# Side-chain swaps in a nanobody designed against a putative sterol carrier protein

The target was a putative sterol carrier protein from Desulfallaceae.

Target sequence: MSLQELMTGLQTKLDADPSKMAGITATYQFKMSGDGGGDYHVVITDGEARLNRGVADNPSITISMDAADFKDLVAGKIDAMSAFITRKLKIDGDISLAMRLHALLG

Starting nanobody (both chains numbered sequentially): QVQLQESGGGLVQPGGSLRLSCAASGRTFSIFAMGWFRQAPGKGREFVASIIWSGGSTDYTDSVKGRFTISRDNAKNTMYLQMNNLKPEDTATYYCARGWGGFLERDALTYDHWGQGTQVTVSS

Every structure and binding effect described here was computed by a predictive model, and none was measured.

## Trial 1

In the binder's CDR1, Ile31 to Thr was combined with Phe32 to Leu. Both original residues lay against target helix residues Glu5 and Thr8, with Phe32 also reaching Gln4. The pair was predicted to be very harmful, and the starting design was kept. The variant could not be placed reliably, perhaps because two smaller side chains covered too little of the helix.

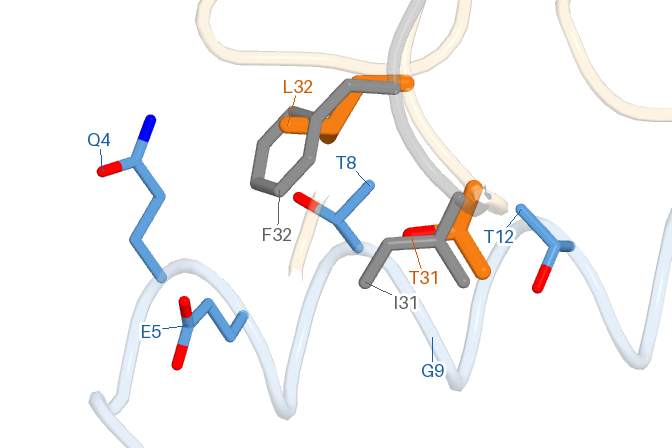
Ile31 to Thr and Phe32 to Leu on the earlier pose near target Glu5 and Thr8, with old side chains gray, new ones orange and target residues blue. Only one of the repeated predictions is pictured each time, with dashes for its possible hydrogen bonds; some don't hold up in repeat predictions, and the text doesn't count them.

## Trial 2

Ile52 to Lys in CDR2 accompanied Gly101 to Ala in CDR3. Ile52 had no consistent target contact, and Gly101 only grazed target Thr8. The variant was superior by the score and became the best design so far. Lys52 formed a salt bridge with target Asp15, Ala101 brushed target Thr8, Gln11 and Leu51, and binder Phe32 lost contact with target Gln4. The new charge pair was the likeliest benefit, although neither swap was tried alone.

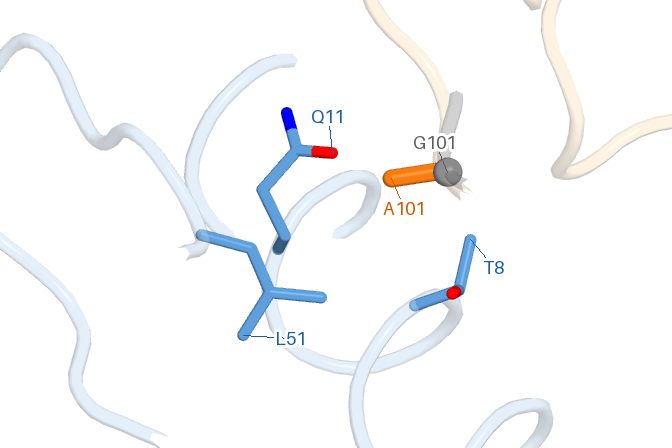
Gly101 to Ala beside target Thr8, Gln11 and Leu51.

## Trial 3

Ala101 to Leu enlarged the CDR3 residue that lightly touched target Thr8, Gln11 and Leu51. This swap was predicted to be strongly harmful and was dropped. No dependable binding pose emerged, suggesting that leucine fitted poorly between the target's helix and strand.

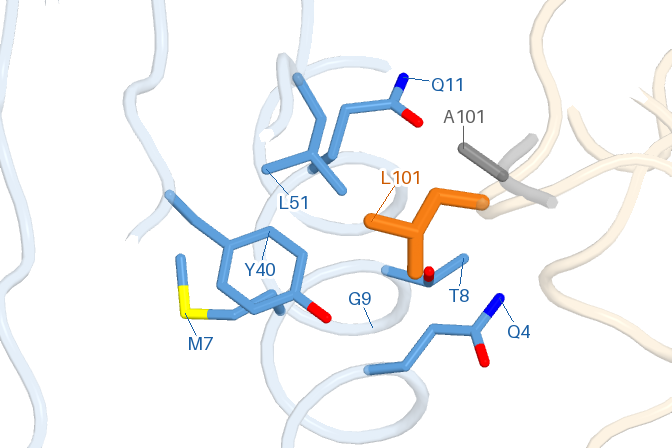
Ala101 to Leu on the earlier pose, among target Thr8, Gln11, Tyr40 and Leu51.

## Trial 4

Gly102 to Ile altered a CDR3 residue whose backbone hydrogen-bonded to target Gln11. By the score, the result was far inferior to the best design so far, and its position on the target was uncertain. Glycine takes little room and permits unusual backbone angles, and the loop may have needed either property to approach Gln11.

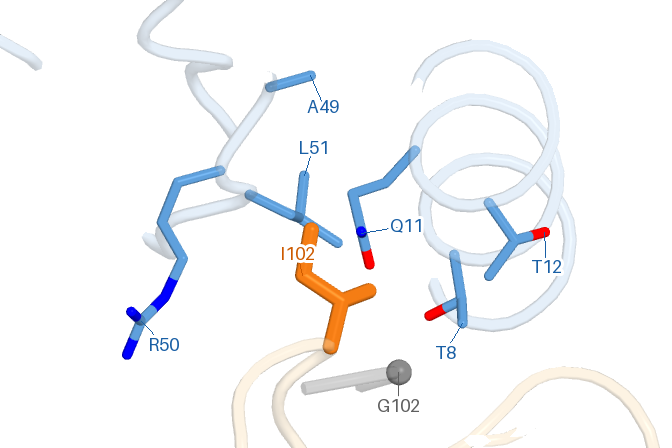
Gly102 to Ile on the earlier pose near target Gln11, Arg50 and Leu51.

## Trial 5

Ile31 to Ala and Phe32 to Tyr were made together in CDR1. Both old side chains rested on target Glu5 and Thr8, and Ile31 also met Gly9. The combination was predicted to be very harmful and was discarded. Ala31 merely skimmed target Thr8 and Thr12, Tyr32 retained only Thr8, and binder Thr28 stopped packing against target Glu5. Thinner coverage of the helix probably mattered, though the two swaps could not be separated.

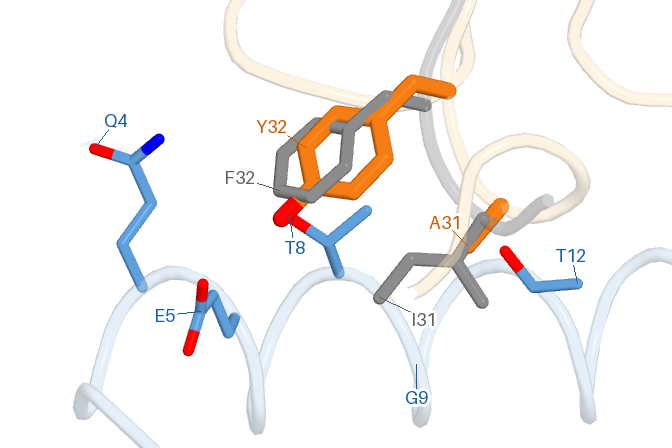
Ile31 to Ala and Phe32 to Tyr facing target Glu5, Thr8, Gly9 and Thr12.

## Trial 6

Lys52 to Arg exchanged the CDR2 side chain that formed a salt bridge with target Asp15. The arginine variant was far inferior by the score, so lysine stayed. Arg52 made the same salt bridge, leaving the drop unexplained by the contacts. Positive charge alone was evidently not enough.

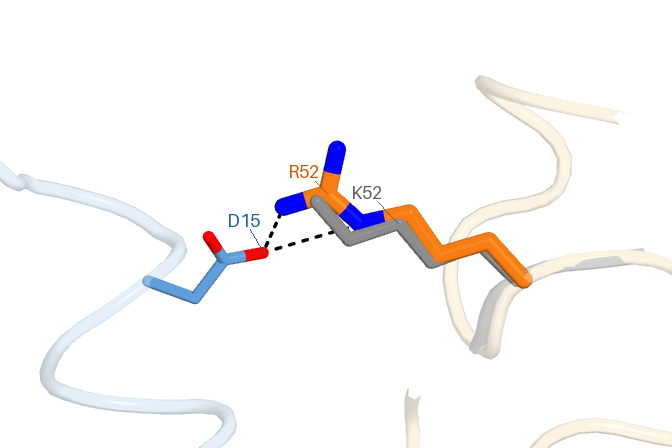
Lys52 to Arg opposite target Asp15.

## Trial 7

Two CDR3 swaps were combined, Gly102 to Leu and Glu105 to Arg. The Gly102 backbone bonded to target Gln11, while Glu105 formed a salt bridge with target Arg50. Together they were predicted to be severely harmful and were not retained. The model found no reliable pose. Crowding at position 102, repulsion between the two arginines, or both could have been responsible.

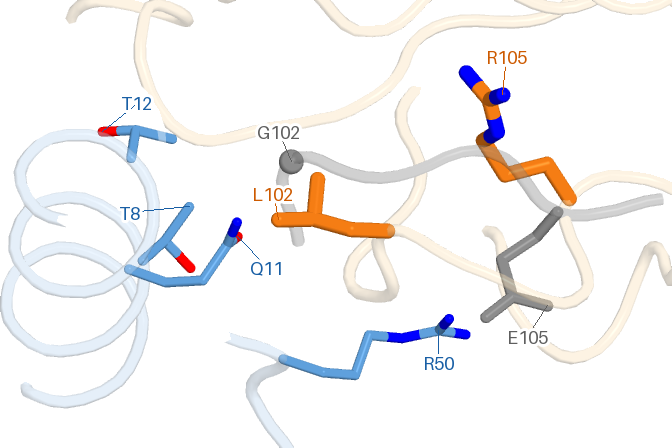
Gly102 to Leu and Glu105 to Arg on the earlier pose near target Gln11 and Arg50.

## Trial 8

Lys52 to Asn in CDR2 was paired with Trp100 to Gln in CDR3. Lys52 bridged to target Asp15. Trp100 lay across target Tyr40, Leu51, Asn52 and Arg53, with a backbone hydrogen bond to Gln4. The score marked this variant as far inferior, and it was set aside. Its placement was unresolved, plausibly because it gave up both a charge pair and a broad aromatic surface.

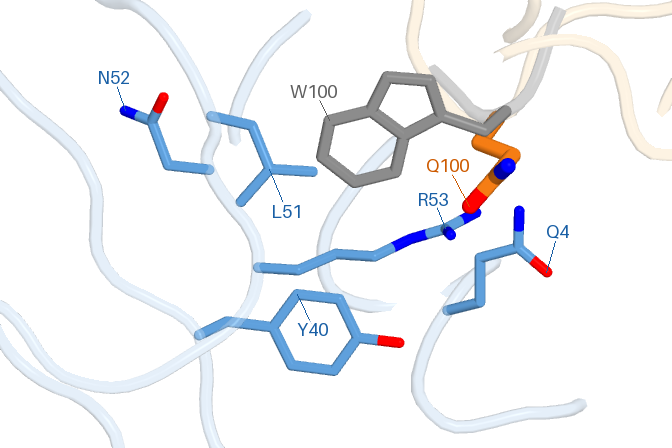
Trp100 to Gln on the earlier pose by target Gln4, Tyr40, Leu51, Asn52 and Arg53.

## Trial 9

Asp112 to Leu replaced a CDR3 residue that hydrogen-bonded to target Gln4. The swap was predicted to be very harmful and was not kept. No convincing complex was obtained. A leucine side chain cannot form hydrogen bonds, so it probably suited this polar site poorly.

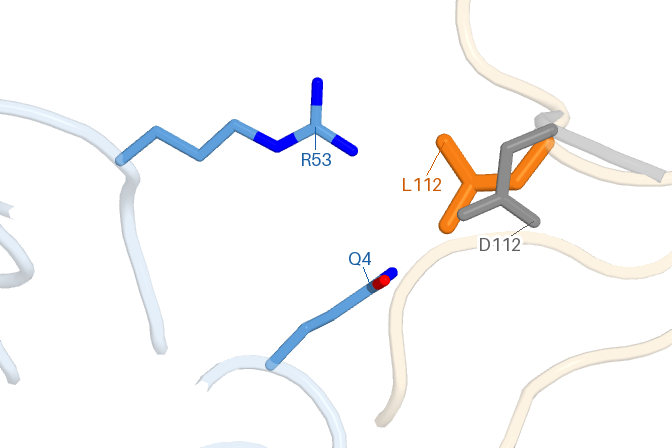
Asp112 to Leu on the earlier pose near target Gln4 and Arg53.

## Trial 10

Gly102 to Leu was next combined with Phe103 to Tyr. In this stretch of CDR3, the Gly102 backbone bonded to target Gln11, and Phe103 rested against target Gln11 and Arg50. The variant was far inferior by the score and was dropped. As with the earlier replacements of Gly102, the pose was uncertain, which pointed toward the lost glycine without clearing the tyrosine.

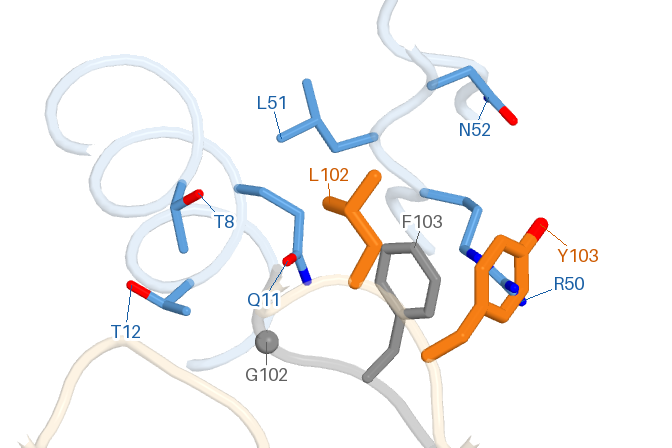
Gly102 to Leu and Phe103 to Tyr on the earlier pose near target Gln11, Arg50 and Leu51.

## Trial 11

Phe103 to Asn changed only the CDR3 residue lying against target Gln11 and Arg50. It was predicted to be helpful, and the variant became the best design so far. Asn103 still packed against Arg50 and added hydrogen bonds to target Gln11 and the backbone of target Leu51. Its amide probably satisfied polar groups that a phenyl ring could only cover.

Elsewhere, binder Lys52 gained a salt bridge with target Glu48, and binder Trp100 and Ala101 settled against target Gln4 and Leu51, respectively. Binder Ile31 lost contact with target Glu5 and Gly9.

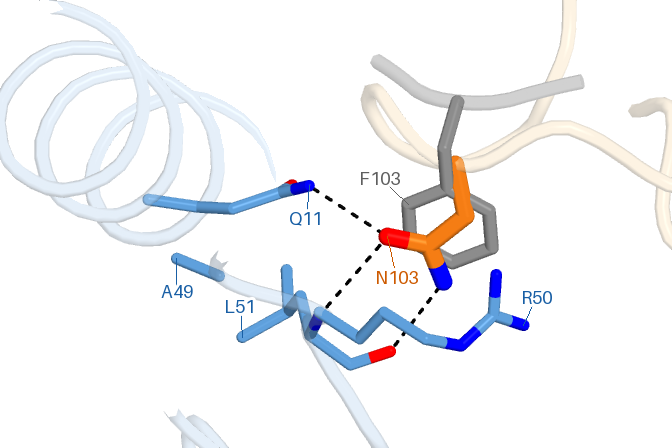
Phe103 to Asn beside target Gln11, Arg50 and Leu51.

## Trial 12

Thr28 to Asn and Ile31 to Val were introduced in CDR1. Thr28 packed against and hydrogen-bonded to target Glu5, while Ile31 now lay on target Thr8 and Thr12. By the score the pair was far inferior, and neither swap was kept. Val31 preserved both contacts, but Asn28 only grazed target Met1 and Glu5, and binder Asn103 lost its bond to the target Leu51 backbone. A looser CDR1 may have shifted the rest of the interface.

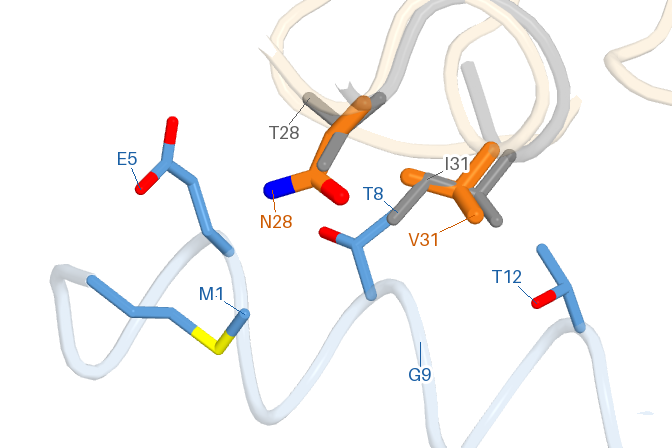
Thr28 to Asn and Ile31 to Val near target Met1, Glu5, Thr8 and Thr12.

## Trial 13

Thr28 to Val in CDR1 came with Asn103 to Arg in CDR3. Thr28 bonded to target Glu5, and Asn103 engaged target Gln11, Arg50 and the Leu51 backbone. These swaps were predicted to be very harmful and were discarded.

Val28 made only glancing contact with target Met1 and Glu5. Arg103 kept the Leu51 bond but lost Gln11 and put its positive charge beside Arg50, a likely source of repulsion. Binder Ile31 and Trp100 gained backbone bonds to the target helix, but binder Lys52, Trp53 and Trp100 lost contacts with target Glu48, Asp15 and Tyr40, respectively.

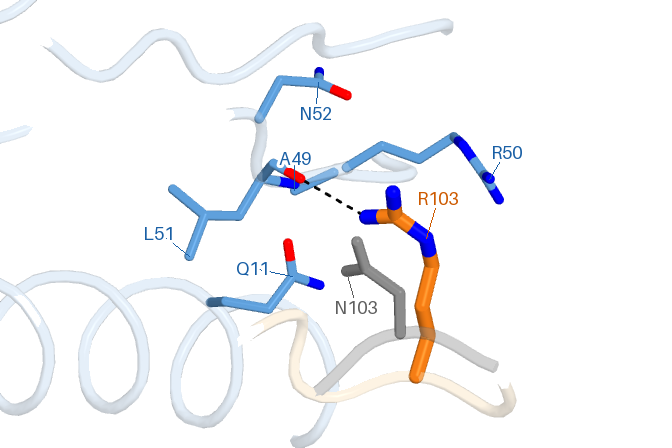
Asn103 to Arg near target Gln11, Arg50 and Leu51.

## Trial 14

Leu104 to His altered a CDR3 residue that scarcely reached target Arg50. The histidine variant proved far inferior by the score and was dropped. It had no reliable pose, which so slight a contact did not explain. Leucine may instead have supported the loop's shape.

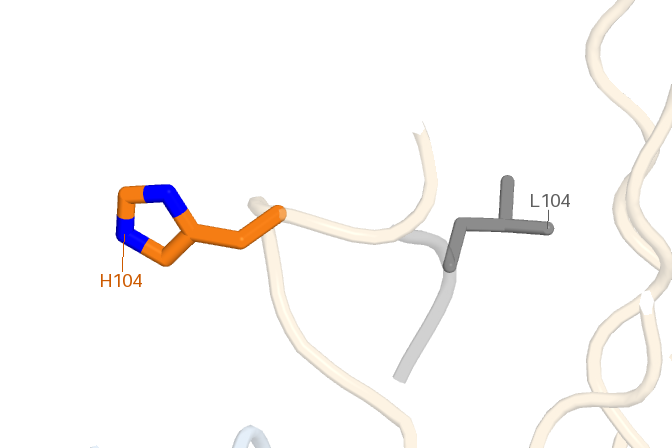
Leu104 to His on the earlier pose, with no target residue close enough to be drawn.

## Trial 15

Trp100 to Arg and Asn103 to Ala were combined in CDR3. Trp100 covered target Gln4, Tyr40 and Leu51 through Arg53, while Asn103 bonded to target Gln11 and the Leu51 backbone. The pair was predicted to be severely harmful and was not carried forward. The binder's placement became uncertain. Likely causes included the missing indole, the missing amide and a new positive charge near target Arg53.

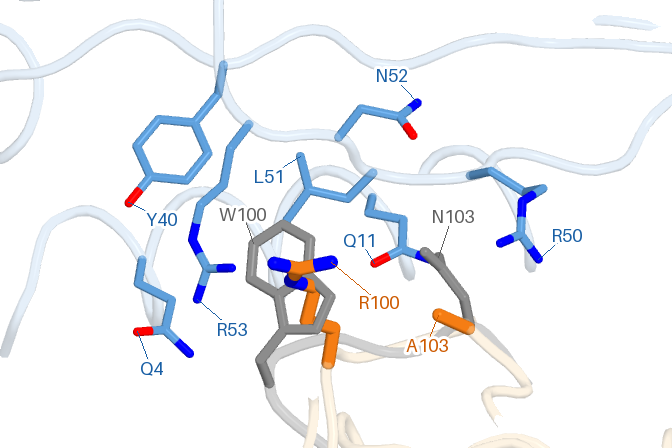
Trp100 to Arg and Asn103 to Ala on the earlier pose near target Gln11, Tyr40, Leu51 and Arg53.

## Trial 16

Trp100 to Phe was tried with Ala101 to Leu. In CDR3, Trp100 spanned target Gln4, Tyr40 and Leu51 through Arg53, and Ala101 sat against Leu51. The result was far inferior by the score, leaving the best design so far unchanged.

Phe100 kept only target Gln4 and Arg53, while Leu101 touched target Leu51 and Asn52. Binder Ile31 regained target Glu5, but binder Lys52 lost target Glu48. The smaller ring probably covered too little, although Leu101 had also been predicted to be harmful alone.

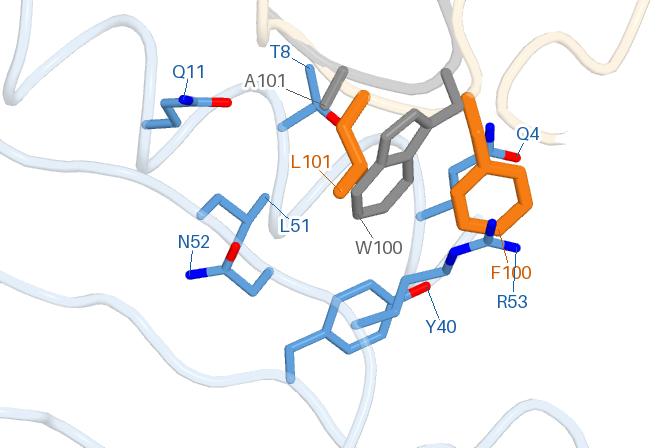
Trp100 to Phe and Ala101 to Leu by target Gln4, Tyr40, Leu51, Asn52 and Arg53.

## Trial 17

Ile31 to Phe in CDR1 was joined by Asp112 to Glu in CDR3. Ile31 rested on target Thr8 and Thr12, and Asp112 hydrogen-bonded to target Gln4. The pair was predicted to be helpful and gave the new best design so far.

Phe31 covered target Thr8, Gly9 and Thr12 and made a backbone hydrogen bond to Thr12. Glu112 kept Gln4 and added a salt bridge with target Arg53. A flat ring over the helix glycine and a longer-reaching acid could each have contributed. Binder Thr28 lost its bond to target Glu5, and binder Trp53 its contacts with target Asp15, so these appeared dispensable here.

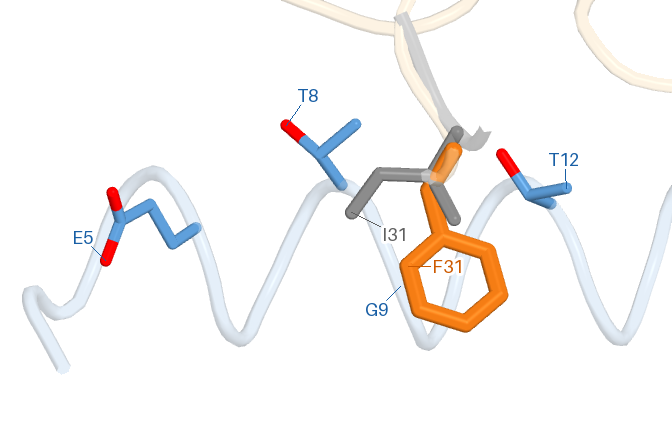
Ile31 to Phe over target Thr8, Gly9 and Thr12.

## Trial 18

Ser54 to Gly in CDR2 accompanied Leu104 to Asp in CDR3. Ser54 had no persistent target contact, and the Leu104 backbone now hydrogen-bonded to target Arg50. The variant was far inferior by the score and was set aside. No trustworthy pose resulted. Aspartate could in principle have kept a backbone bond, so altered shape in either loop was a possible cause.

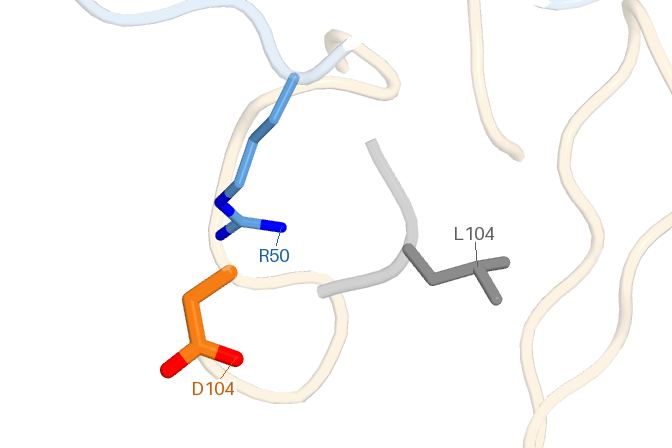
Leu104 to Asp on the earlier pose near target Arg50.

## Trial 19

Phe31 to His and Phe32 to Ser were made in CDR1. Phe31 covered target Thr8, Gly9 and Thr12, and Phe32 lay against target Glu5 and Thr8. The combination was predicted to be very harmful and was dropped. His31 retained similar contacts, whereas Ser32 only brushed Thr8, and binder Glu112 lost its bond to target Gln4. Removing the ring at position 32 was the likelier cause, though this was not isolated.

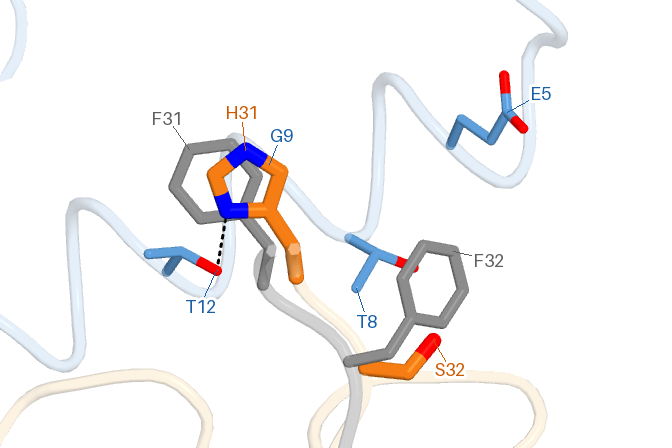
Phe31 to His and Phe32 to Ser facing target Glu5, Thr8, Gly9 and Thr12.

## The final design

The best design overall came from trial 17 and carried Ile31 to Phe, Ile52 to Lys, Gly101 to Ala, Phe103 to Asn and Asp112 to Glu. It was far superior to the starting nanobody by the score, with a confidently predicted interface.

Final nanobody: QVQLQESGGGLVQPGGSLRLSCAASGRTFSFFAMGWFRQAPGKGREFVASIKWSGGSTDYTDSVKGRFTISRDNAKNTMYLQMNNLKPEDTATYYCARGWAGNLERDALTYEHWGQGTQVTVSS

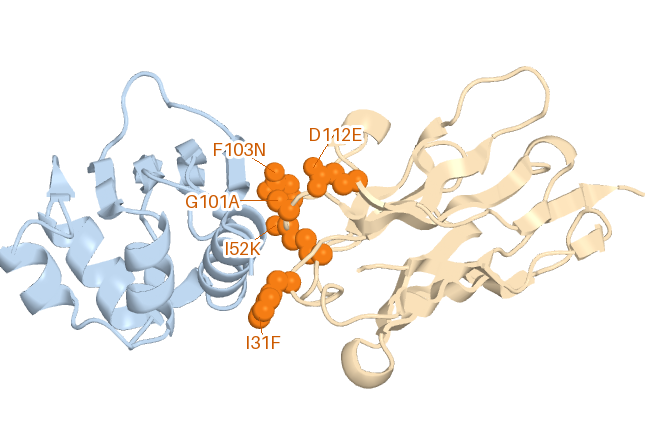
The whole final complex, with the target pale blue, the binder pale orange and side chains differing from the start as orange spheres.

## What the predictions favored

Along the target helix from Glu5 to Thr12, the predictions favored aromatic cover from binder Phe31, Phe32 and Trp53. On the strands, they favored the broad ring of binder Trp100 across target Tyr40 and Leu51 through Arg53, followed by small Ala101 and Gly102. Binder position 103 suited asparagine, which bonded to target Gln11 and the Leu51 backbone.

Complementary charges completed the modelled interface: binder Lys52 with target Asp15 and Glu48, binder Glu105 with target Arg50, and binder Glu112 with target Arg53 while also bonding to Gln4.

Single swaps argued against bulk at binder positions 101 and 102, arginine at 52, histidine in place of Leu104 and leucine at 112. Less directly, paired swaps argued against shrinking the CDR1 side chains, replacing Trp100, or placing positive charge beside target Arg50 and Arg53.